Mutations in a minibinder against a Synechocystis DUF3750 protein

The target is a DUF3750 domain-containing protein from Synechocystis.

Target sequence: MAMEVQLRWAKIPFVGRWAVHYWYVIGDRHGQTLANVQRWEVWQRRELKPQSWGHLHRNLLAPQAGVGNGPSFLAQQWSGSLGDRLGEIILHSPHTYPHCYSYRYWPGPNSNTYAQWVLEQAAIDFDLGWRGVGRGYGKLIFPRFSHGHRQLER

Starting minibinder: MKKYTEEEKEEALERFNASADRLQDFYHLVSRGSSDSEIRARFRSSSRSSDELLRSLERRFVSAFERFLEALR

Modelled complex:
């Protein structure tokens, strides 16, 4: 399978604080077009679609739909073997992502917790940025783990 | 100086998260193309418009956030 995986984001319009929502778009790459396009994200309400697993949703909204009437943006995309791996991680996430059935805007787990989790499963070092509230929920071990004794031989 | 118990801090956090949830509900309905009247019905709002409802939700969010930050001091 020749999959392309896009990480997309949009601002959540709030007074007083900046926050963004991250989600994935996956599809089969055919030249300059994608076939079988799917949107994957975590959202604060459960079971919104027939293909929902708690807060995890397939095709909640159109692939590029932002928050409210706002725009969405492409943060990064992957294809080739890495795109295939990311796609498989996302497709299996209903059964592997640990927070399908819990959600909390602060401190998480939230949409950005899911986005970061997918990247970690693929060992991708991509910075979601400070506006990605929840990205570090339960998974901030990577920075501390790289400084810990567990990474070093005696 | 005023000190907050752990229970008071948790209540403030829960109120903040609840206000964020309602604001996010509003934006989701807008994102999927819900009409003004459908949005107001979903919120059981007597507001005259969804814009008025949104401003109310935003004010509640800001207020809950400020109270949460105060409880953390």
């Amino acid at each position: 399978m020749a999959m392309e995986v896009q990480l997309r984001w949009a601002k959540i319009p709030f007074v007083g604080r900046w926050a963004v929502h991250y989600w994935y778009v996956i599809g089969d790459r055919h030249g300059q077009t994608l076939a079988n396009v799917q949107r994957w994200e975590v959202w604060q309400r459960r079971e919104l679609k027939p293909q929902s697993w708690g807060h995890l949703h397939r095709n909640l909204l159109a692939p590029q739909a932002g928050v409210g009437n706002g725009p969405s943006f492409l943060a990064q995309q992957w294809s080739g073997s890495l795109g295939d791996r990311l796609g498989e991680i996302i497709l299996h996430s209903p059964h592997t992502y640990p927070h399908c059935y819990s959600y909390r805007y602060w401190p998480g787990p939230n949409s950005n917790t899911y986005a970061q989790w997918v990247l970690e499963q693929a060992a991708i070092d991509f910075d979601l940025g400070w506006r990605g509230v929840g990205r570090g929920y339960g998974k901030l071990i990577f920075p501390r783990f790289s400084h810990g004794h567990r990474q070093l031989e005696r | 100086m005023k000190k907050y118990t752990e229970e008071e801090k948790e209540e403030a956090l829960e109120r903040f998260n609840a206000s964020a949830d309602r604001l996010q509900d509003f934006y989701h309905l807008v994102s999927r193309g819900s009409s003004d009247s459908e949005i107001r019905a979903r919120f059981r709002s007597s507001s005259r418009s969804s814009d008025e409802l949104l401003r109310s939700l935003e004010r509640r969010f800001v207020s809950a956030f400020e109270r949460f930050l105060e409880a953390l001091r």

All structures and binding outcomes described here are computed predictions, not measurements.

1. R32->M, in binder helix 1, is predicted to be tolerated relative to the starting design, which remains the reference. Arginine and methionine both only graze target L61, so the charge appears to contribute little here.

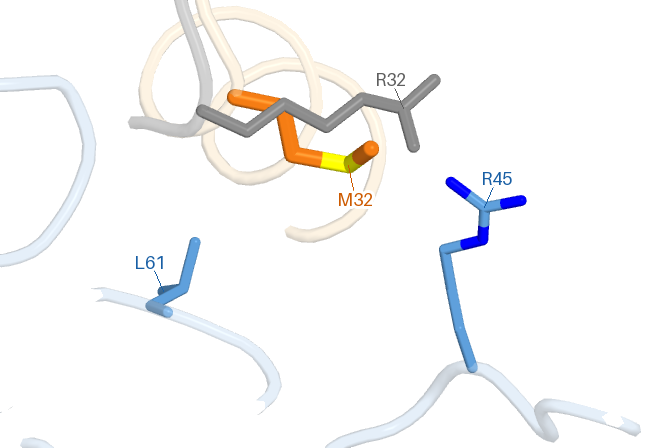
R32->M near target R45 and L61, with the old side chain in gray, the new one in orange and target residues in blue. These views use one predicted model apiece and draw its polar contacts as dashes; the text goes by what most predictions agree on, which may be fewer bonds.

2. F61->M, in binder helix 3, leaves predicted binding about the same and is not kept. Phenylalanine rests against target F14, whereas methionine meets target Y105, and binder H28 loses contact with target L48. One hydrophobic contact may substitute for another.

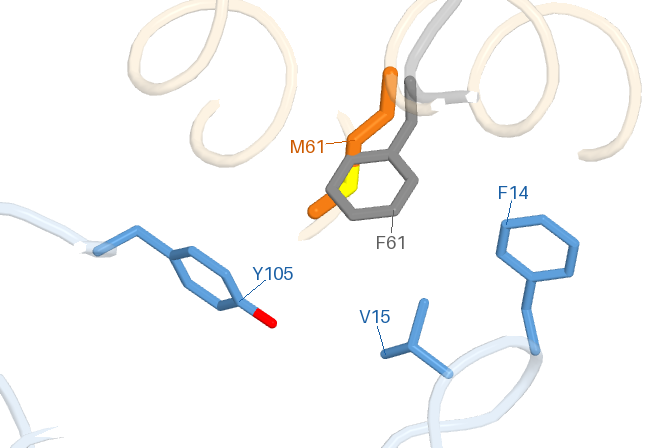
F61->M with target F14, V15 and Y105.

3. L13->F in helix 1 and E58->R in helix 3 together give a comparable predicted binder, and the reference stands. Binder position 13 gives up its packing against target R104 and W106, while the new arginine reaches target F14. Hydrogen bonds from binder Q24 to target Y103 and binder D25 to target Q44 also disappear. Gain and losses may offset each other.

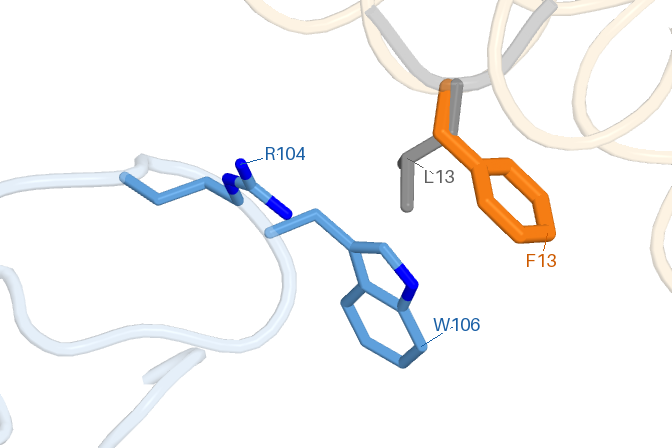
L13->F with target R104 and W106.

4. F16->S in helix 1, paired with V62->I in helix 3, makes a poorer predicted binder, and both are discarded. Serine loses the ring's contacts with target Y105 and W106, and binder H28 parts from target L48, although isoleucine gains target F14. Lost aromatic packing is a plausible cause, but neither mutation is tested alone.

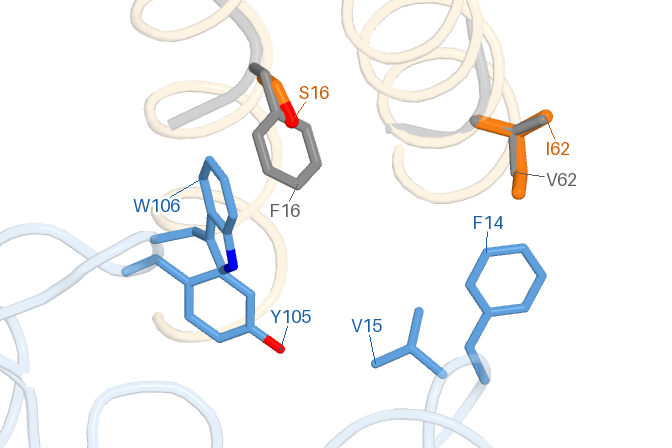
F16->S and V62->I with target F14, V15, Y105 and W106.

5. N17->F, in helix 1, is predicted to be severely damaging and is dropped. Asparagine hydrogen-bonds to the backbone of target Y105 and W106. A bulky phenyl ring cannot make these bonds, which may explain why the variant has no reliable placement on the target.

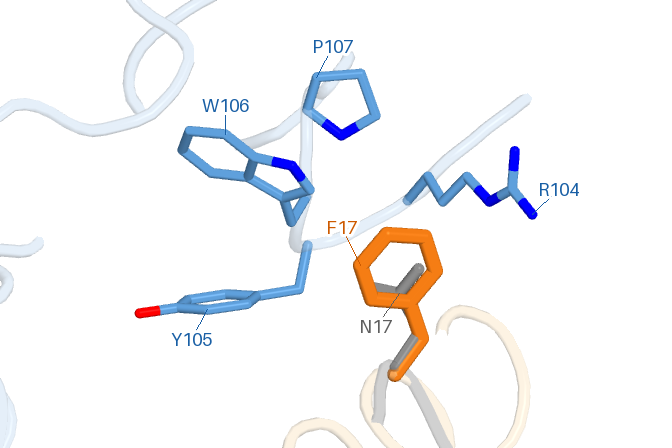
N17->F, overlaid on the reference pose, with target R104, Y105, W106 and P107.

6. With E10->R, early in helix 1, the design is a poorer predicted binder, so glutamate stays. Neither side chain holds a steady target contact, but binder L13 loses its packing against target R104. Repulsion between the two arginines is possible, though the contacts do not establish it.

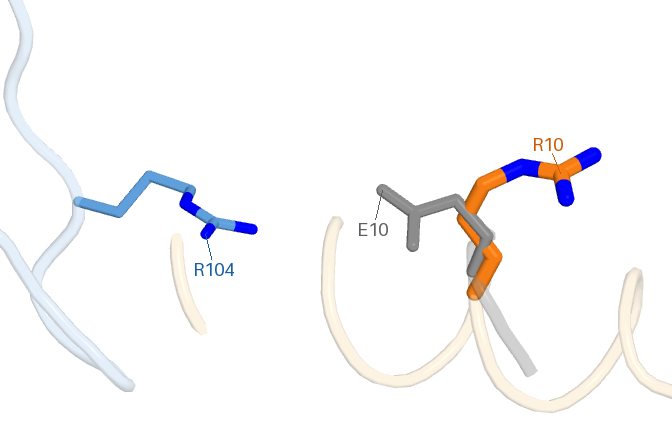
E10->R with target R104.

7. N17->D gives a far poorer predicted binder and is not kept. Although aspartate is nearly the same shape as asparagine, no dependable complex emerges. It adds a charge and lacks the amide hydrogen-bond donor. Together with round 5, this suggests that the target backbone at Y105 and W106 needs the amide itself.

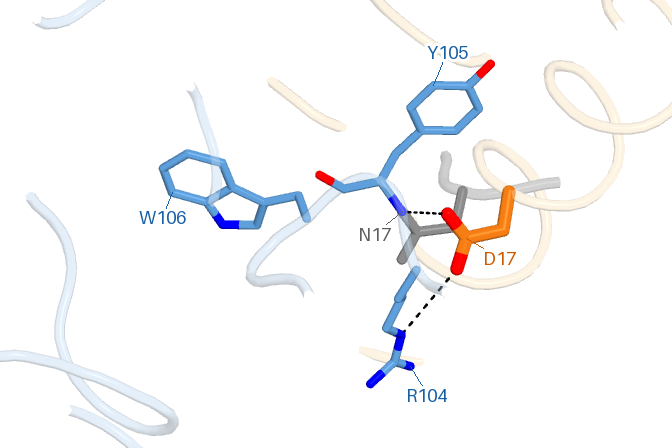
N17->D with target R104, Y105 and W106.

8. Q24->F, in helix 1, is predicted to be advantageous, and the variant becomes the reference. Glutamine lies against target W43 and Q44 and hydrogen-bonds to target Y103, whereas phenylalanine settles against target I12 and Y105. Hydrophobic packing seems to outweigh both the polar bond and the packing lost elsewhere, between binder D21 and target Q44 and between binder F61 and target F14.

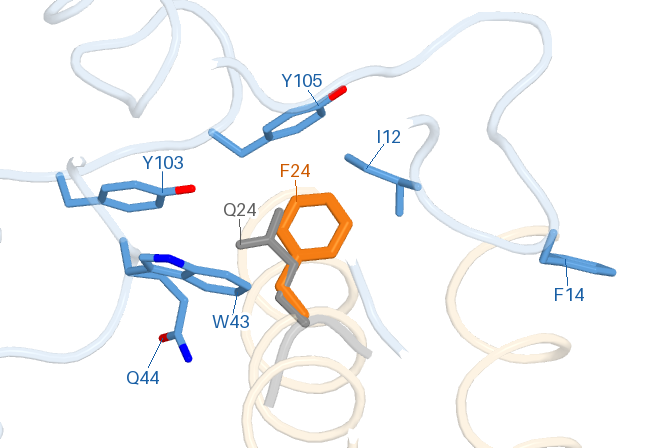
Q24->F with target I12, F14, W43, Q44, Y103 and Y105.

9. E14->N, in helix 1, makes little predicted difference and is not adopted. Glutamate only brushes target R104, and asparagine has no stable contact, consistent with a peripheral position. Binder Y27 stops packing against target G68 at no evident cost.

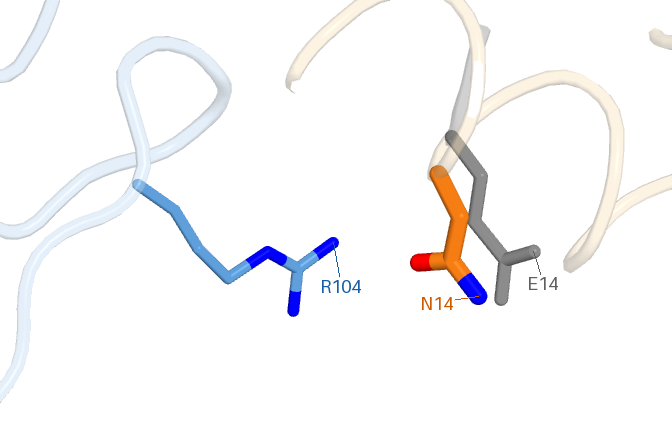
E14->N with target R104.

10. F61->W is predicted to be tolerated, leaving the reference unchanged. Phenylalanine now touches target V15, and the larger indole spans both F14 and V15. As in round 2, the exact hydrophobic side chain seems unimportant here.

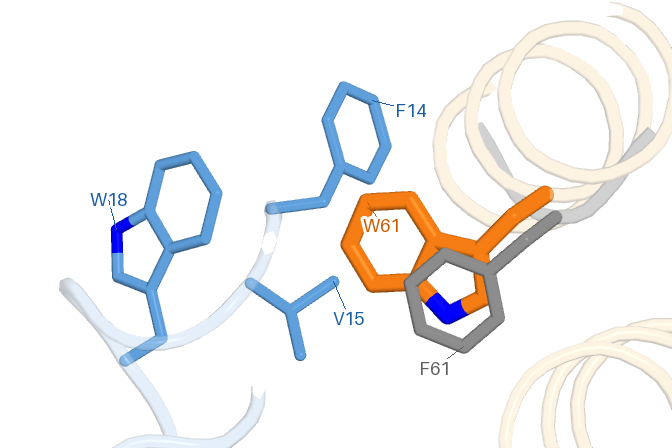
F61->W with target F14, V15 and W18.

11. S56->R, in helix 3, yields an equivalent predicted binder and is set aside. Neither residue engages the target steadily, which probably explains why the added size and charge are accommodated.

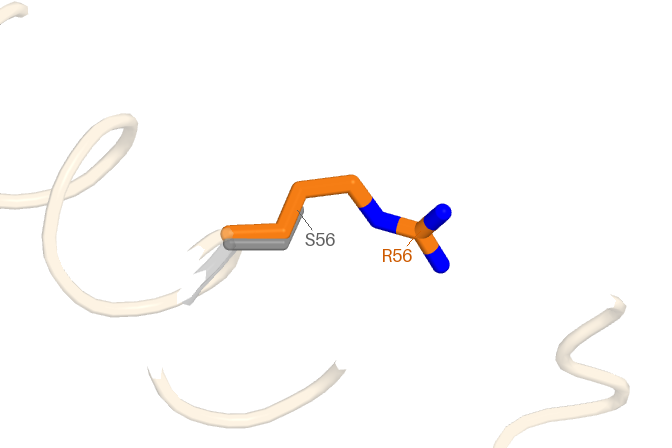
S56->R, with no target residue close enough to draw.

12. H28->L, in helix 1, produces a better predicted binder and joins F24 in the reference. Histidine contacts target W43, L48 and L60, while leucine keeps W43 and L60 and exchanges L48 for R45 and L61. Binder D21 regains its packing with target Q44, and binder R32 gains target L60. An aliphatic side chain probably suits this largely nonpolar patch better than a polar imidazole.

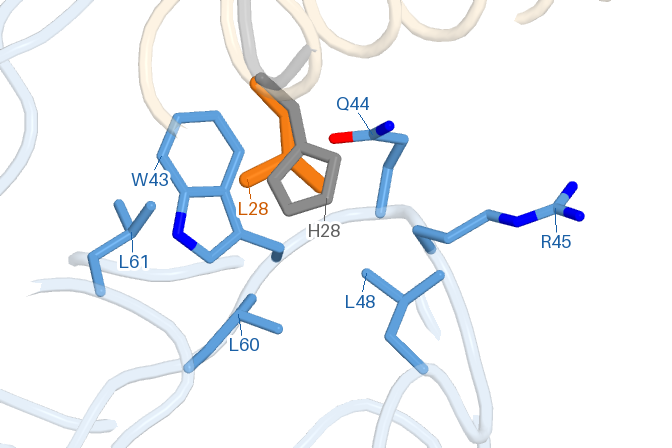
H28->L with target W43, Q44, R45, L48, L60 and L61.

13. R32->Y is predicted to be neutral, and arginine is retained. Both side chains lie against target L60 and L61, and tyrosine also reaches target K49. The extra contact brings no clear benefit, again suggesting a permissive position.

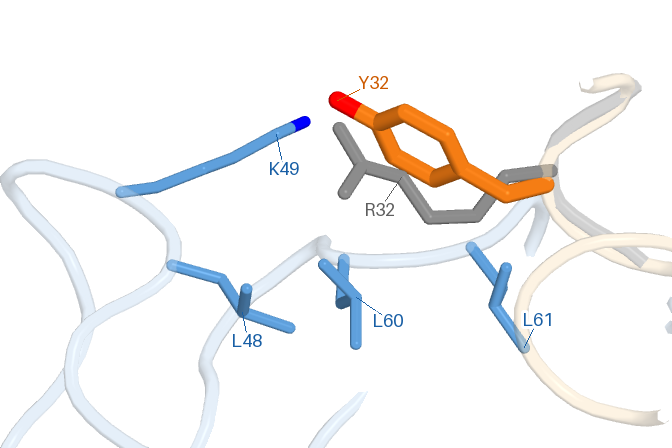
R32->Y with target L48, K49, L60 and L61.

14. D25->L and S31->W, both in helix 1, are together predicted to be highly damaging, and neither is kept. In the reference, binder D25 hydrogen-bonds to target Q44, while binder S31 touches target L61 and bonds to the backbone of target G66 and G68. The variant cannot be placed with confidence. Leucine cannot replace the aspartate's bond, and tryptophan may be too large for the serine's space, but their effects cannot be separated.

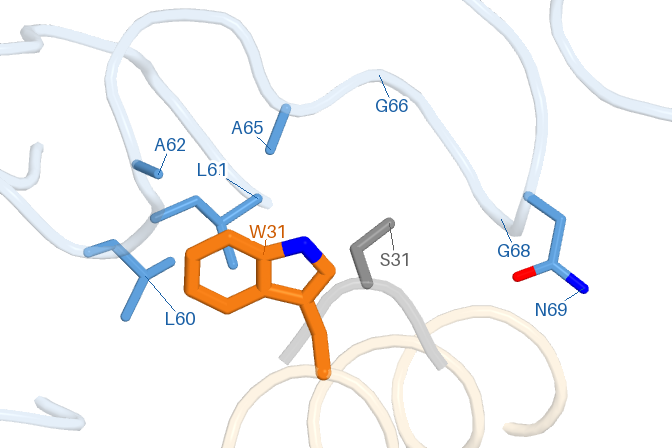
S31->W with target L60, L61, A62, A65, G66, G68 and N69.

15. Predicted binding holds steady with F24->M, so phenylalanine stays. Methionine preserves the contacts with target I12 and Y105 and adds W43, while binder F16 loses target W106. Read alongside round 8, this points to hydrophobicity, more than aromaticity, as the useful property.

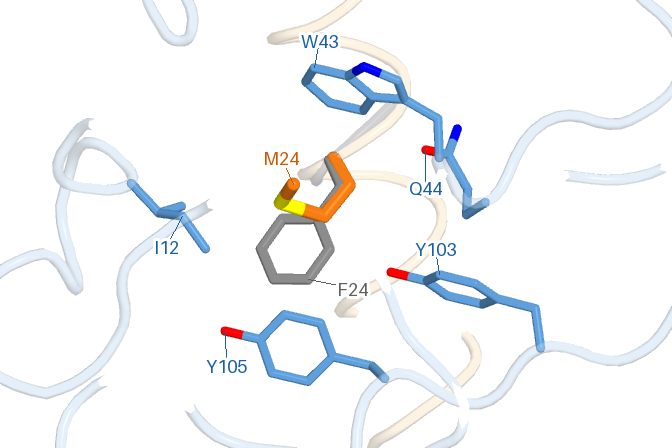
F24->M with target I12, W43, Q44, Y103 and Y105.

16. V30->H, in helix 1, is predicted to be damaging and is rejected. Valine sits against target G68, whereas histidine only skims target N69, and the binder shifts. Binder N17 trades its hydrogen bond to the target Y105 backbone for packing, and binder D21 gains hydrogen bonds to that tyrosine. Binder L13 and F16 lose target R104 and W106, respectively. The larger, polar ring may fit this loop poorly and disturb contacts along the helix.

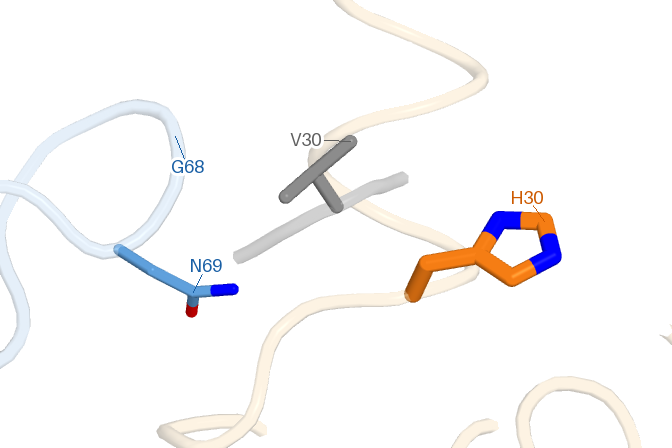
V30->H with target G68 and N69.

17. V30->I is predicted to be tolerated but is not carried forward. Isoleucine keeps valine's contact with target G68, suggesting that a branched, nonpolar side chain fits where histidine does not.

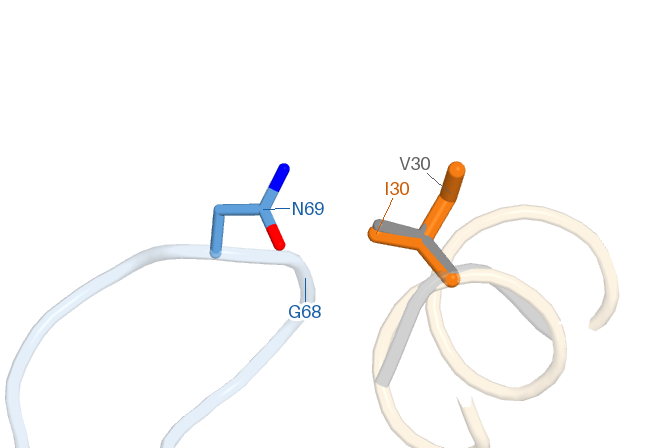
V30->I with target G68 and N69.

18. E58->Q and F68->Y, both in helix 3, give a better predicted binder that becomes the reference. Binder position 58 contacts target F14 before and after, position 68 likewise stays against target W106, and binder L13 loses W106. The pair removes a charge and adds a hydroxyl, but the contacts do not explain the gain, and neither mutation can be credited alone.

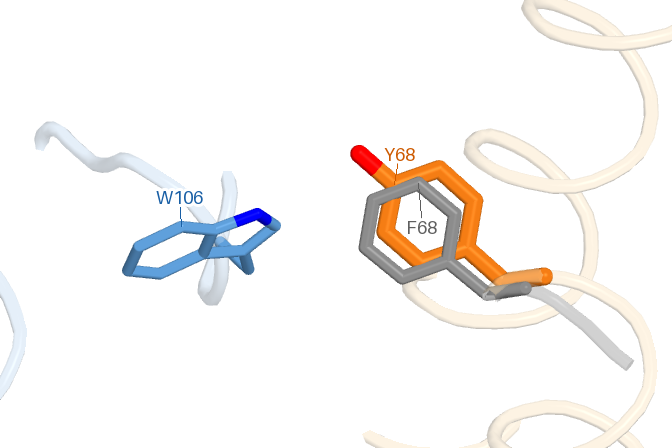
F68->Y with target W106.

The best design carries Q24->F, H28->L, E58->Q and F68->Y. It is a far better predicted binder than the starting design, and its interface is modelled with confidence.

Final sequence: MKKYTEEEKEEALERFNASADRLFDFYLLVSRGSSDSEIRARFRSSSRSSDELLRSLQRRFVSAFERYLEALR

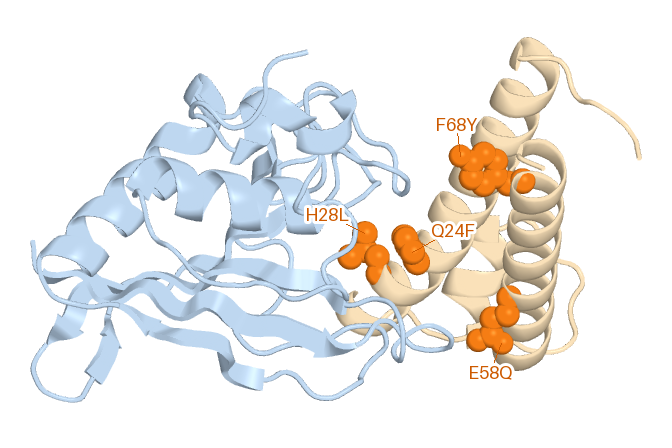
The final complex, with the target in pale blue, the binder in pale orange and side chains that differ from the start as orange spheres.

The predictions favor a binder that lays helix 1 across the target's loops, combining hydrogen bonds to their backbone with hydrophobic packing. The clearest polar requirement is asparagine at binder position 17, facing target Y105 and W106. The favored nonpolar residues are phenylalanine or methionine at 24 against target I12 and Y105, leucine at 28 against target W43, L60 and L61, and valine or isoleucine at 30 against target G68.

Binder F16, D25 and S31 appear worth preserving, and Q58 with Y68 is favored in helix 3, though this evidence comes from paired mutations. Binder Y27 bonds to the backbone of target P13 but is untested. Binder positions 14, 32, 56 and 61 accept the substitutions tried without predicted gain. The predictions disfavor phenylalanine or aspartate at 17, arginine at 10, histidine at 30, and the combinations of S16 with I62 and L25 with W31.